User: Which surface of the target does this binder cover? The target is a MarR family winged helix-turn-helix transcriptional regulator from Streptomyces, and the binder is a 75-residue minibinder.

Target: MSPSTPAVDRGLAGLAQDAHAERISPSFDPVRAAARQASSIAQLLDVMWQQDRNDGPPPYLSVSQLRVMYIVDHENGIRMRALTRLLGASPPSVGRLVDRRPCPDSRREVTLCVTPAGRRHLAQVCERRDQLLLQALDSMPSHQRTALTEGLAGLQQALIDRPMLRLVP

Starting binder: MTDEERLALARELAERGRAEIRRLRREGRADEDTVLEVSHEAVKEADEIAGLGNQPAFDRYADIINAAIDEEYDR

Co-folded model of the target and the binder:
């Protein structure tokens, strides 16, 4: 009687286990699948928002300009040098939506703050984008919306805590 | 469309935006909100004609238009 008789275990029970394992892919990783799906959703949202761009609030901003607005809103008073490092290039102008203020410690350096018009613009963009998402969310079963809400809160917190999303002081 | 053609378009739309600001001022209607709407329409038209869409290169031309309109308003 040999320990190398796995055929006894592979008999009827082994075939059922093998069939079950094949239906449940051995390489399935729900965390990797969630990461892949989040990336796919981000791409779909980008397309959806681009298709809605002509109906967006004034002024008409490029993707690069909106990125500047989001960074300055998140890090109000960011130094121009820090923003340039984050973007890897000179930031595009966003006109009257951002104020340039002298840095108290250096005449040659400026800080950037969102103006009331800039805050109003960002609020309108967010409201418009929310409305587009609400249409998609409304088509989901209620239990899926609840699970998504909890999952998004957790993901948002995890992303905010990562150093790559912290702006240089 | 060539870069030179796009630059000429941006200058044309900048000048039309300046004229619109001057018209609104004569009518007593030039304010921050209407200036932003003039900028919106001019830059949107530039994007529709130039075919750049979301390409970063478009920022240069948007800058030309917006700077001209802001300068005229601040005059």
């Amino acid at each position: 009687m040999s320990p190398s008789t796995p055929a006894v275990d592979r008999g009827l029970a082994g075939l059922a286990q093998d069939a079950h394992a094949e239906r449940i892919s051995p390489s399935f990783d729900p965390v990797r699948a969630a990461a892949r799906q989040a990336s796919s959703i981000a791409q779909l949202l980008d397309v959806m928002w681009q298709q809605d761009r002509n109906d967006g609030p004034p002024p008409y901003l490029s993707v690069s300009q909106l990125r500047v607005m989001y960074i300055v809103d998140h890090e109000n008073g960011i130094r121009m040098r820090a923003l340039t490092r984050l973007l890897g290039a000179s930031p595009p102008s966003v006109g009257r939506l951002v104020d340039r203020r002298p840095c108290p410690d250096s005449r040659r350096e400026v800080t950037l703050c969102v103006t009331p018009a800039g805050r109003r613009h960002l609020a309108q963009v967010c409201e418009r984008r929310d409305q587009l998402l609400l249409q998609a969310l409304d088509s989901m079963p209620s239990h899926q919306r609840t699970a998504l809400t909890e999952g998004l809160a957790g993901l948002q917190q995890a992303l905010i805590d990562r150093p790559m999303l912290r702006l240089v002081p | 469309m060539t870069d030179e053609e796009r630059l000429a378009l941006a200058r044309e739309l900048a000048e039309r935006g300046r004229a619109e600001i001057r018209r609104l001022r004569r009518e007593g209607r030039a304010d921050e909100d209407t200036v932003l709407e003039v900028s919106h329409e001019a830059v949107k038209e530039a994007d529709e004609i130039a075919g750049l869409g979301n390409q970063p290169a478009f920022d240069r031309y948007a800058d030309i238009i917006n700077a001209a309109i802001d300068e005229e308003y601040d005059r």

Advisor: It covers the target's loop around Pro58, Pro59 and Tyr60, the neighbouring helical residues Gln50, Arg53 and Val63, a second loop carrying Pro92 and Arg96, and Arg120. The binder meets them with its second and third helices and the loop between. All structures and binding changes here are computed from predicted interfaces, not measured.

User: What happens on changing the binder's Ser39 to Thr?

Advisor: The modelled interaction gets weaker. Ser39, in the second helix, has no steady target contact, and the Thr design cannot be placed reliably. The branched side chain may suit the helix less well.

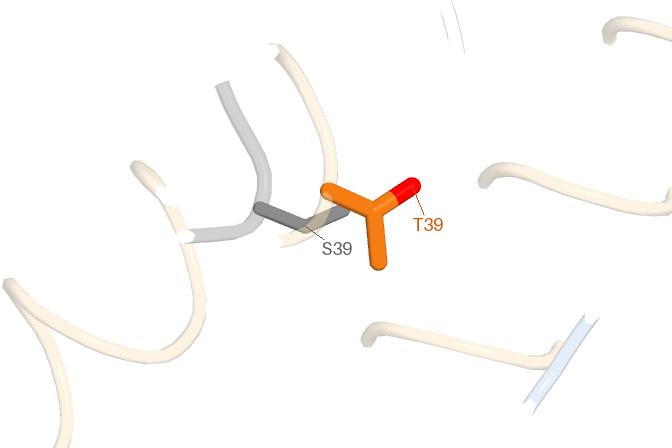
Ser39 to Thr, with the old side chain gray and the new one orange; target residues, blue in close-ups, are too distant to appear. Here and below, any dashes link polar atoms that lie close in one sampled model; only those that persist from model to model count as bonds in the text.

User: And Val35 to Leu, in the same helix?

Advisor: That weakens the modelled interaction greatly. Val35 makes no lasting contact with the target, yet with Leu the binding position becomes uncertain. The contacts don't explain why.

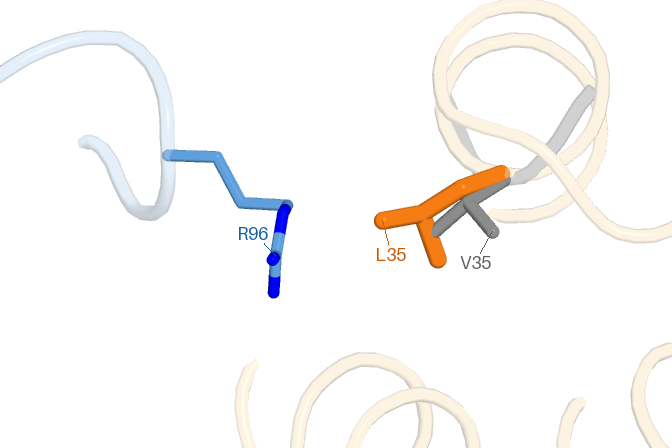
Val35 to Leu, overlaid on the earlier pose, with target Arg96.

User: How about Glu48 to Arg?

Advisor: The modelled interaction gets stronger, making this the best design so far. Glu48, in the second helix, only grazes target Asn54, and Arg holds no steady contact. The benefit may be indirect, perhaps a better charge balance on an acidic binder.

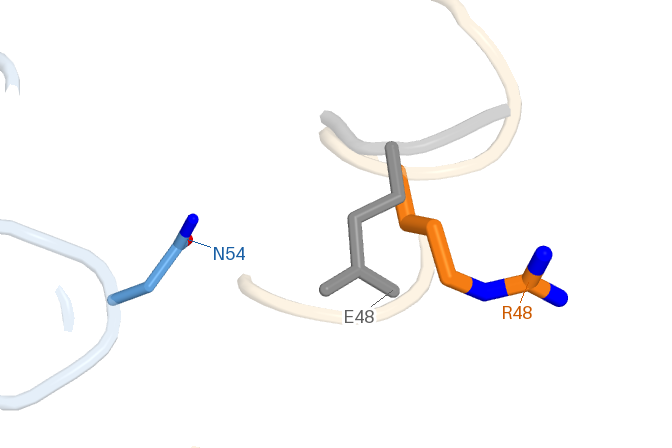
Glu48 to Arg beside target Asn54.

User: With Arg48 kept, what does Asp70 to Glu do?

Advisor: It makes the modelled interaction weaker. Asp70, in the third helix, rests against target Arg96, and the longer Glu adds a salt bridge to it. However, binder Glu32 loses its own bridge to Arg96, and binder Asn54 stops packing against target Arg53. The acids may be competing for one partner.

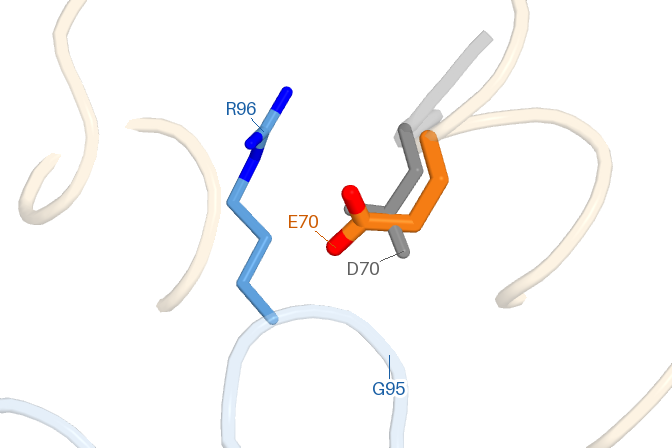
Asp70 to Glu with target Gly95 and Arg96.

User: What about Ile49 to Val?

Advisor: The modelled interaction is far weaker. Ile49, in the second helix, has no regular contact with the target, but the Val design lacks a dependable pose. The missing methyl group may matter to the binder's own packing.

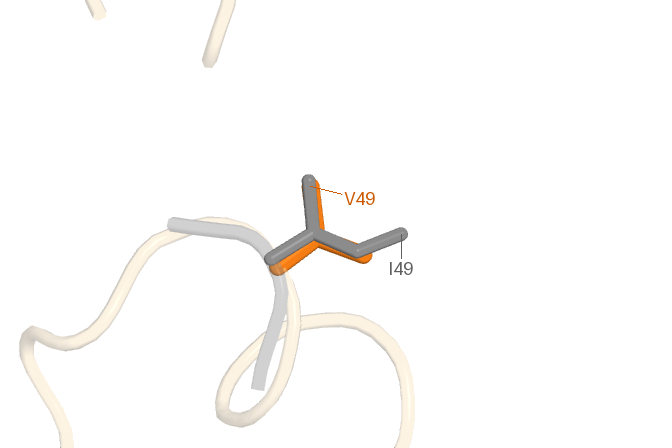
Ile49 to Val, with no target residue near enough to draw.

User: And Tyr73 to Leu?

Advisor: A much weaker modelled interaction results. Tyr73, in the third helix, lies against target Arg96, and with Leu the complex is uncertain. An aromatic face can cradle arginine's flat, charged end, which Leu probably cannot match.

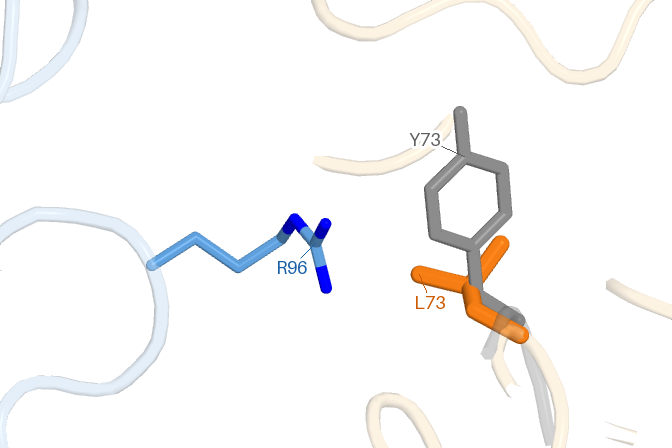
Tyr73 to Leu, superimposed on the earlier pose, with target Arg96.

User: How does His40 to Ser fare?

Advisor: The modelled interaction weakens sharply. From the second helix, His40 packs against target Pro58, Pro59 and Tyr60 and hydrogen-bonds to the Tyr60 backbone. The Ser design has no reliable placement, plausibly because Ser is too short for either job.

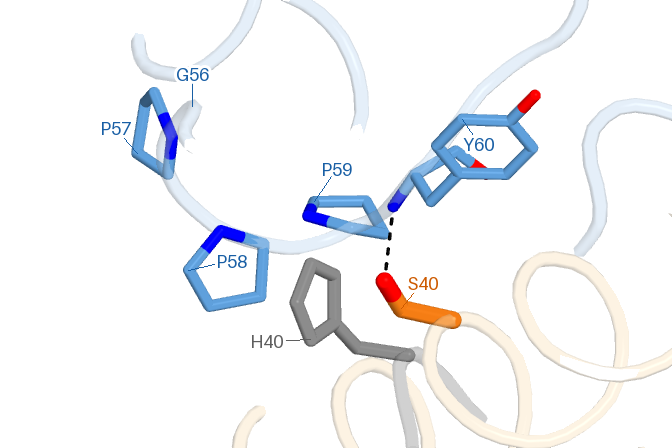
His40 to Ser beside the target loop from Gly56 to Tyr60.

User: What does Asp63 to Trp do?

Advisor: It leaves the modelled interaction much weaker. Asp63, in the third helix, just brushes target Ser93, and no trustworthy pose emerges with Trp. The large ring may crowd this polar spot.

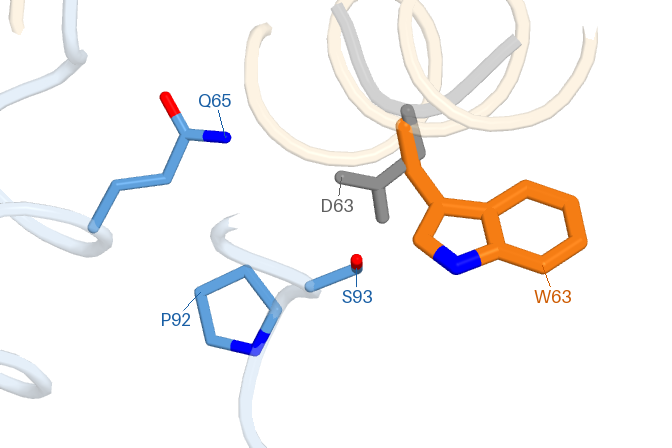
Asp63 to Trp with target Gln65, Pro92 and Ser93.

User: And Asp59 to Tyr, a helical turn away?

Advisor: The modelled interaction becomes far weaker. Asp59 hydrogen-bonds to target Ser62 and Ser64 and sits against Pro92, while the Tyr design's position is unclear. A compact carboxylate suits serine hydroxyls, and a long aromatic side chain probably cannot reproduce that geometry.

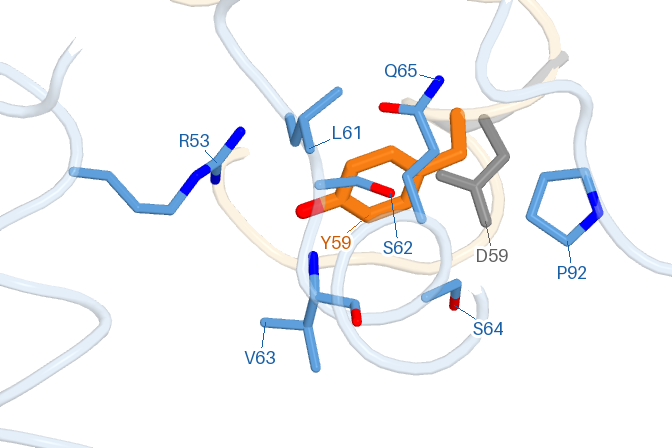
Asp59 to Tyr, laid onto the earlier pose, near target Ser62, Ser64 and Pro92.

User: What about the binder's Asn54 to Val?

Advisor: This greatly weakens the modelled interaction. From the binder's loop, Asn54 hydrogen-bonds to target Gln50, Arg53 and the Val63 backbone, and packs against Arg53 and Val63. Val has no polar group for such bonds, which may be why its design cannot be positioned with confidence.

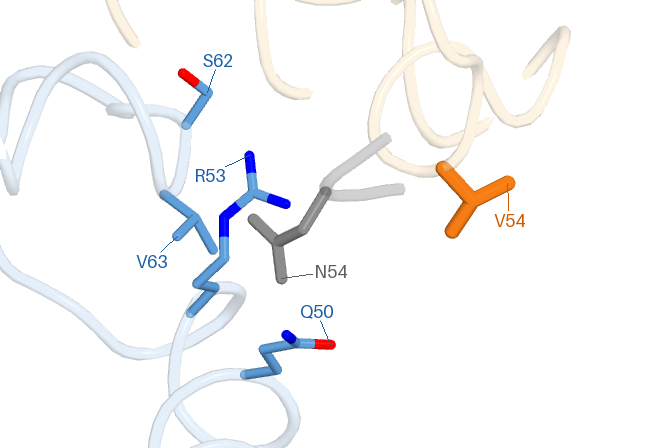
Binder Asn54 to Val, overlaid on the earlier pose, with target Gln50, Arg53, Ser62 and Val63.

User: And Ala46 to Phe?

Advisor: The modelled interaction gets much stronger, and this becomes the best design so far. Neither residue, in the second helix, touches the target steadily. Binder Asn54 even loses its hydrogen bond and packing with target Arg53, and binder Asp59 its bond to target Ser64. The contacts don't account for the gain, though Phe may fill space within the binder and steady its helices.

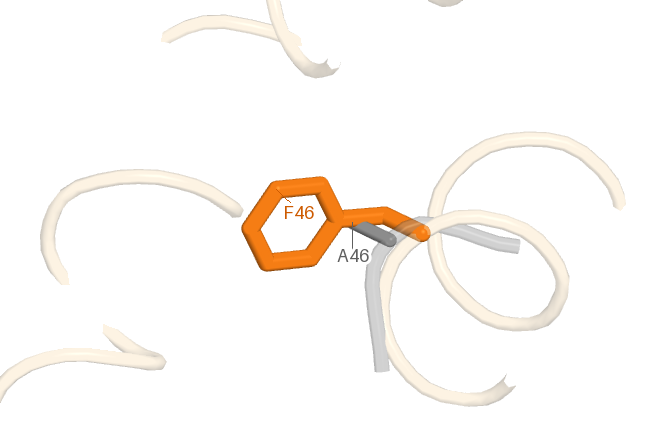
Ala46 to Phe, with no target residue within drawing range.

User: Keeping Phe46 and Arg48, what follows from Gly53 to Gln?

Advisor: The modelled interaction gets weaker. The backbone of Gly53, in the binder's loop, hydrogen-bonds to target Arg53, whereas Gln makes only glancing contact. Glycine's flexibility may let the loop present that bond.

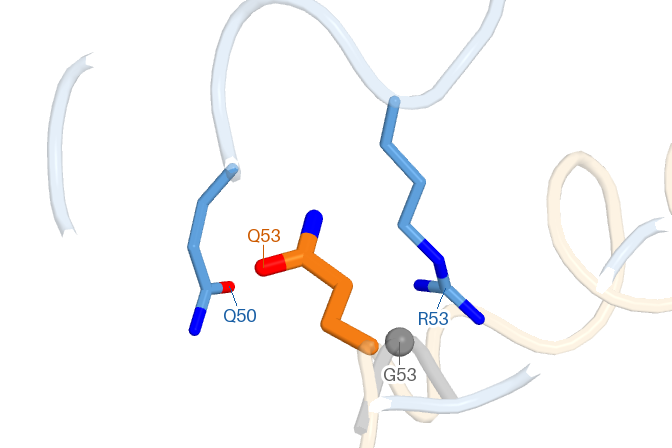
Gly53 to Gln with target Gln50 and Arg53.

User: How about the binder's Asn54 to Tyr?

Advisor: The modelled interaction is much weaker. Tyr packs against target Gln50 and Val63 but loses Asn's hydrogen bonds to Gln50 and the Val63 backbone. Binder Gly53 also loses its bond to target Arg53. Packing apparently cannot substitute for these bonds.

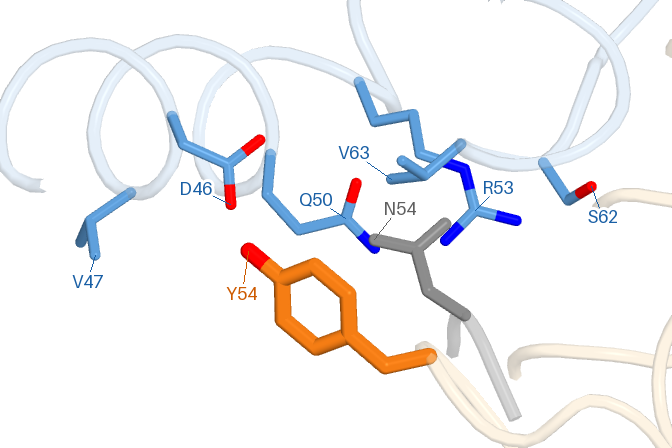
Binder Asn54 to Tyr among target residues including Gln50, Arg53 and Val63.

User: And that same Asn54 to Leu?

Advisor: Here too the modelled interaction weakens greatly, and no dependable pose remains. Leu is close to Asn in shape but cannot bond to target Gln50 or the Val63 backbone. Together with Val and Tyr, this suggests the amide itself matters.

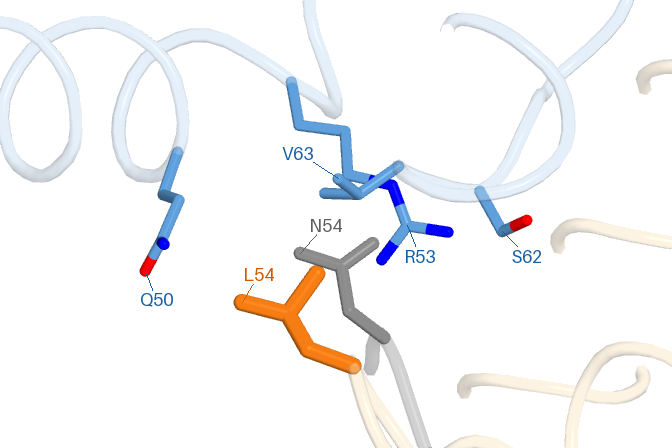
Binder Asn54 to Leu, superimposed on the earlier pose, with target Gln50, Arg53, Ser62 and Val63.

User: What does Glu32 to Arg do?

Advisor: It makes the modelled interaction far weaker. Glu32, in the second helix, forms a salt bridge with target Arg96. The replacement leaves the placement uncertain, probably because like charges now face each other.

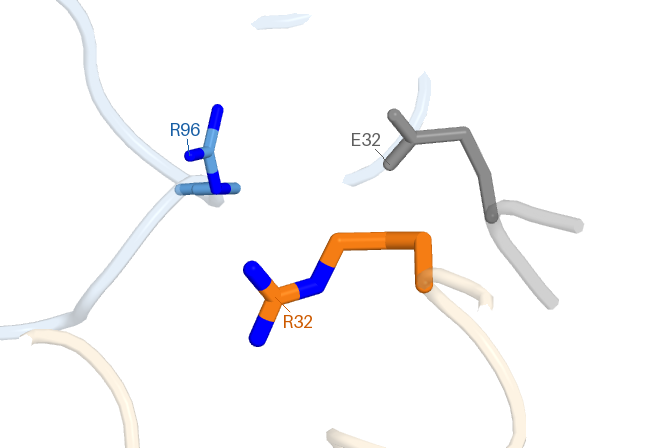
Glu32 to Arg beside target Arg96.

User: And Glu32 to Ser?

Advisor: The modelled interaction weakens, though less than with Arg. Ser gives up the bridge to target Arg96 and makes no steady contact. Removing the attraction seems to cost less than reversing the charge.

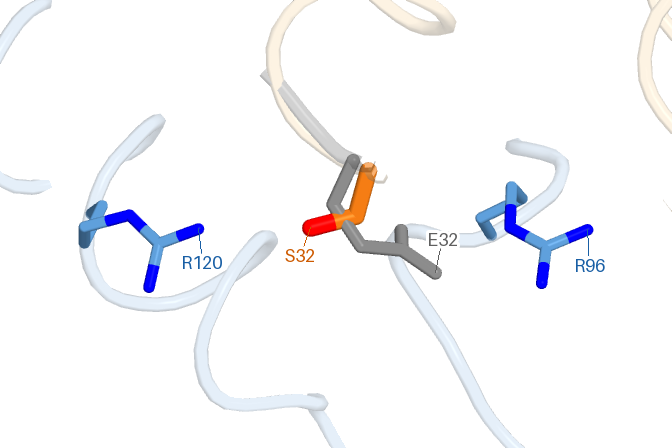
Glu32 to Ser with target Arg96 and Arg120.

User: What about Leu36 to Tyr?

Advisor: The modelled interaction gets much weaker. Leu36, in the second helix, nestles against target Pro59 and Leu97. Tyr keeps both and reaches Ala117, and binder Asn54 regains its bond to target Arg53, but binder Glu32 loses its bridge to target Arg96. The ring may force the interface to shift.

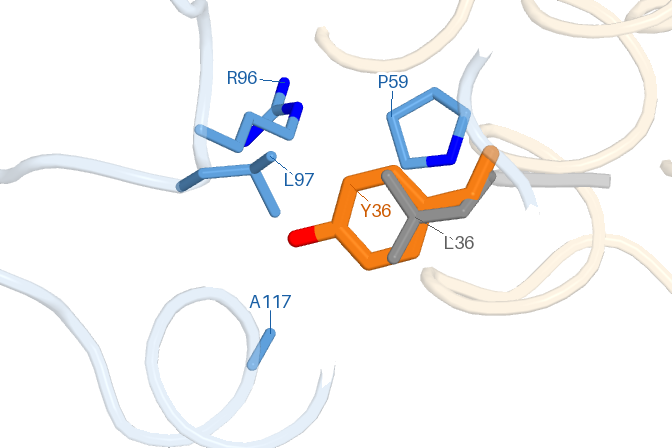
Leu36 to Tyr with target Pro59, Arg96, Leu97 and Ala117.

User: And Leu36 to Phe?

Advisor: A far weaker modelled interaction results, with no reliable pose in place of Leu's fit against target Pro59 and Leu97. Since Phe lacks Tyr's hydroxyl, the ring's bulk or shape is the likelier problem in both designs.

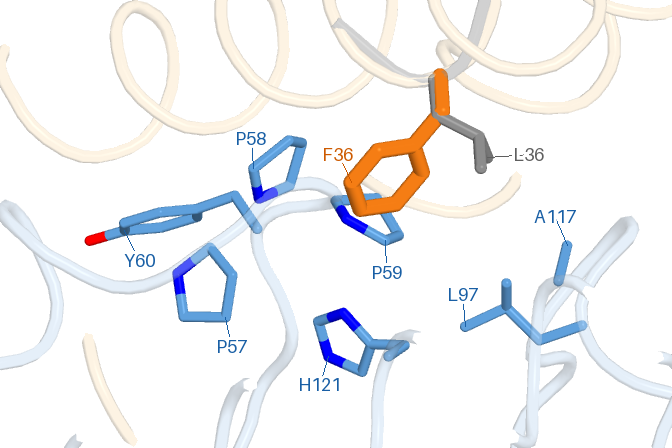
Leu36 to Phe, laid onto the earlier pose, near target Pro59, Leu97 and Ala117.

User: Which design is best overall?

Advisor: The one carrying Ala46 to Phe and Glu48 to Arg. Its modelled interaction is far stronger than the starting binder's, and its interface is confidently predicted.

Final binder: MTDEERLALARELAERGRAEIRRLRREGRADEDTVLEVSHEAVKEFDRIAGLGNQPAFDRYADIINAAIDEEYDR

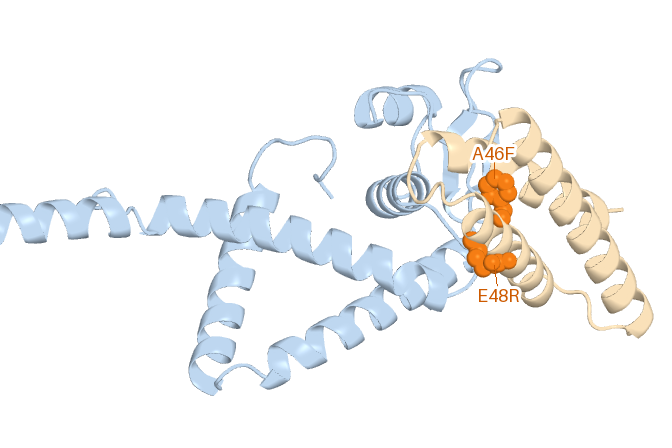
The final complex, target pale blue and binder pale orange, with the changed side chains as orange spheres.

User: So what does this target want from a binder?

Advisor: The predictions favor acids facing the target's arginines: binder Glu32, Asp70 and Asp74 around Arg96, Asp33 at Arg120, and Asp47 at Arg53. The binder's aromatic Tyr73 also lies against Arg96. Of these positions, only 32, 70 and 73 are probed by replacements.

At the target's proline-rich loop, they favor the binder's aliphatic Leu36 against Pro59 and Leu97, and His40 for both packing and a backbone bond. Binder Val43, Lys44, Asp47 and Phe58 help cover target Tyr60.

Small polar side chains suit the hydrogen-bonding sites: binder Asn54 at target Gln50 and Val63, Asp59 at Ser62, and Asp63 at Ser93, with Gly53 offering its backbone to target Arg53.

The predictions disfavor aromatic rings at binder positions 36, 54, 59 and 63, aliphatic residues at 54 and 73, a much smaller residue at 40, a longer acid at 70, and loss or reversal of the charge at 32. Positions without steady target contact matter too: the predictions favor Phe46 and Arg48, and keeping Val35, Ser39 and Ile49.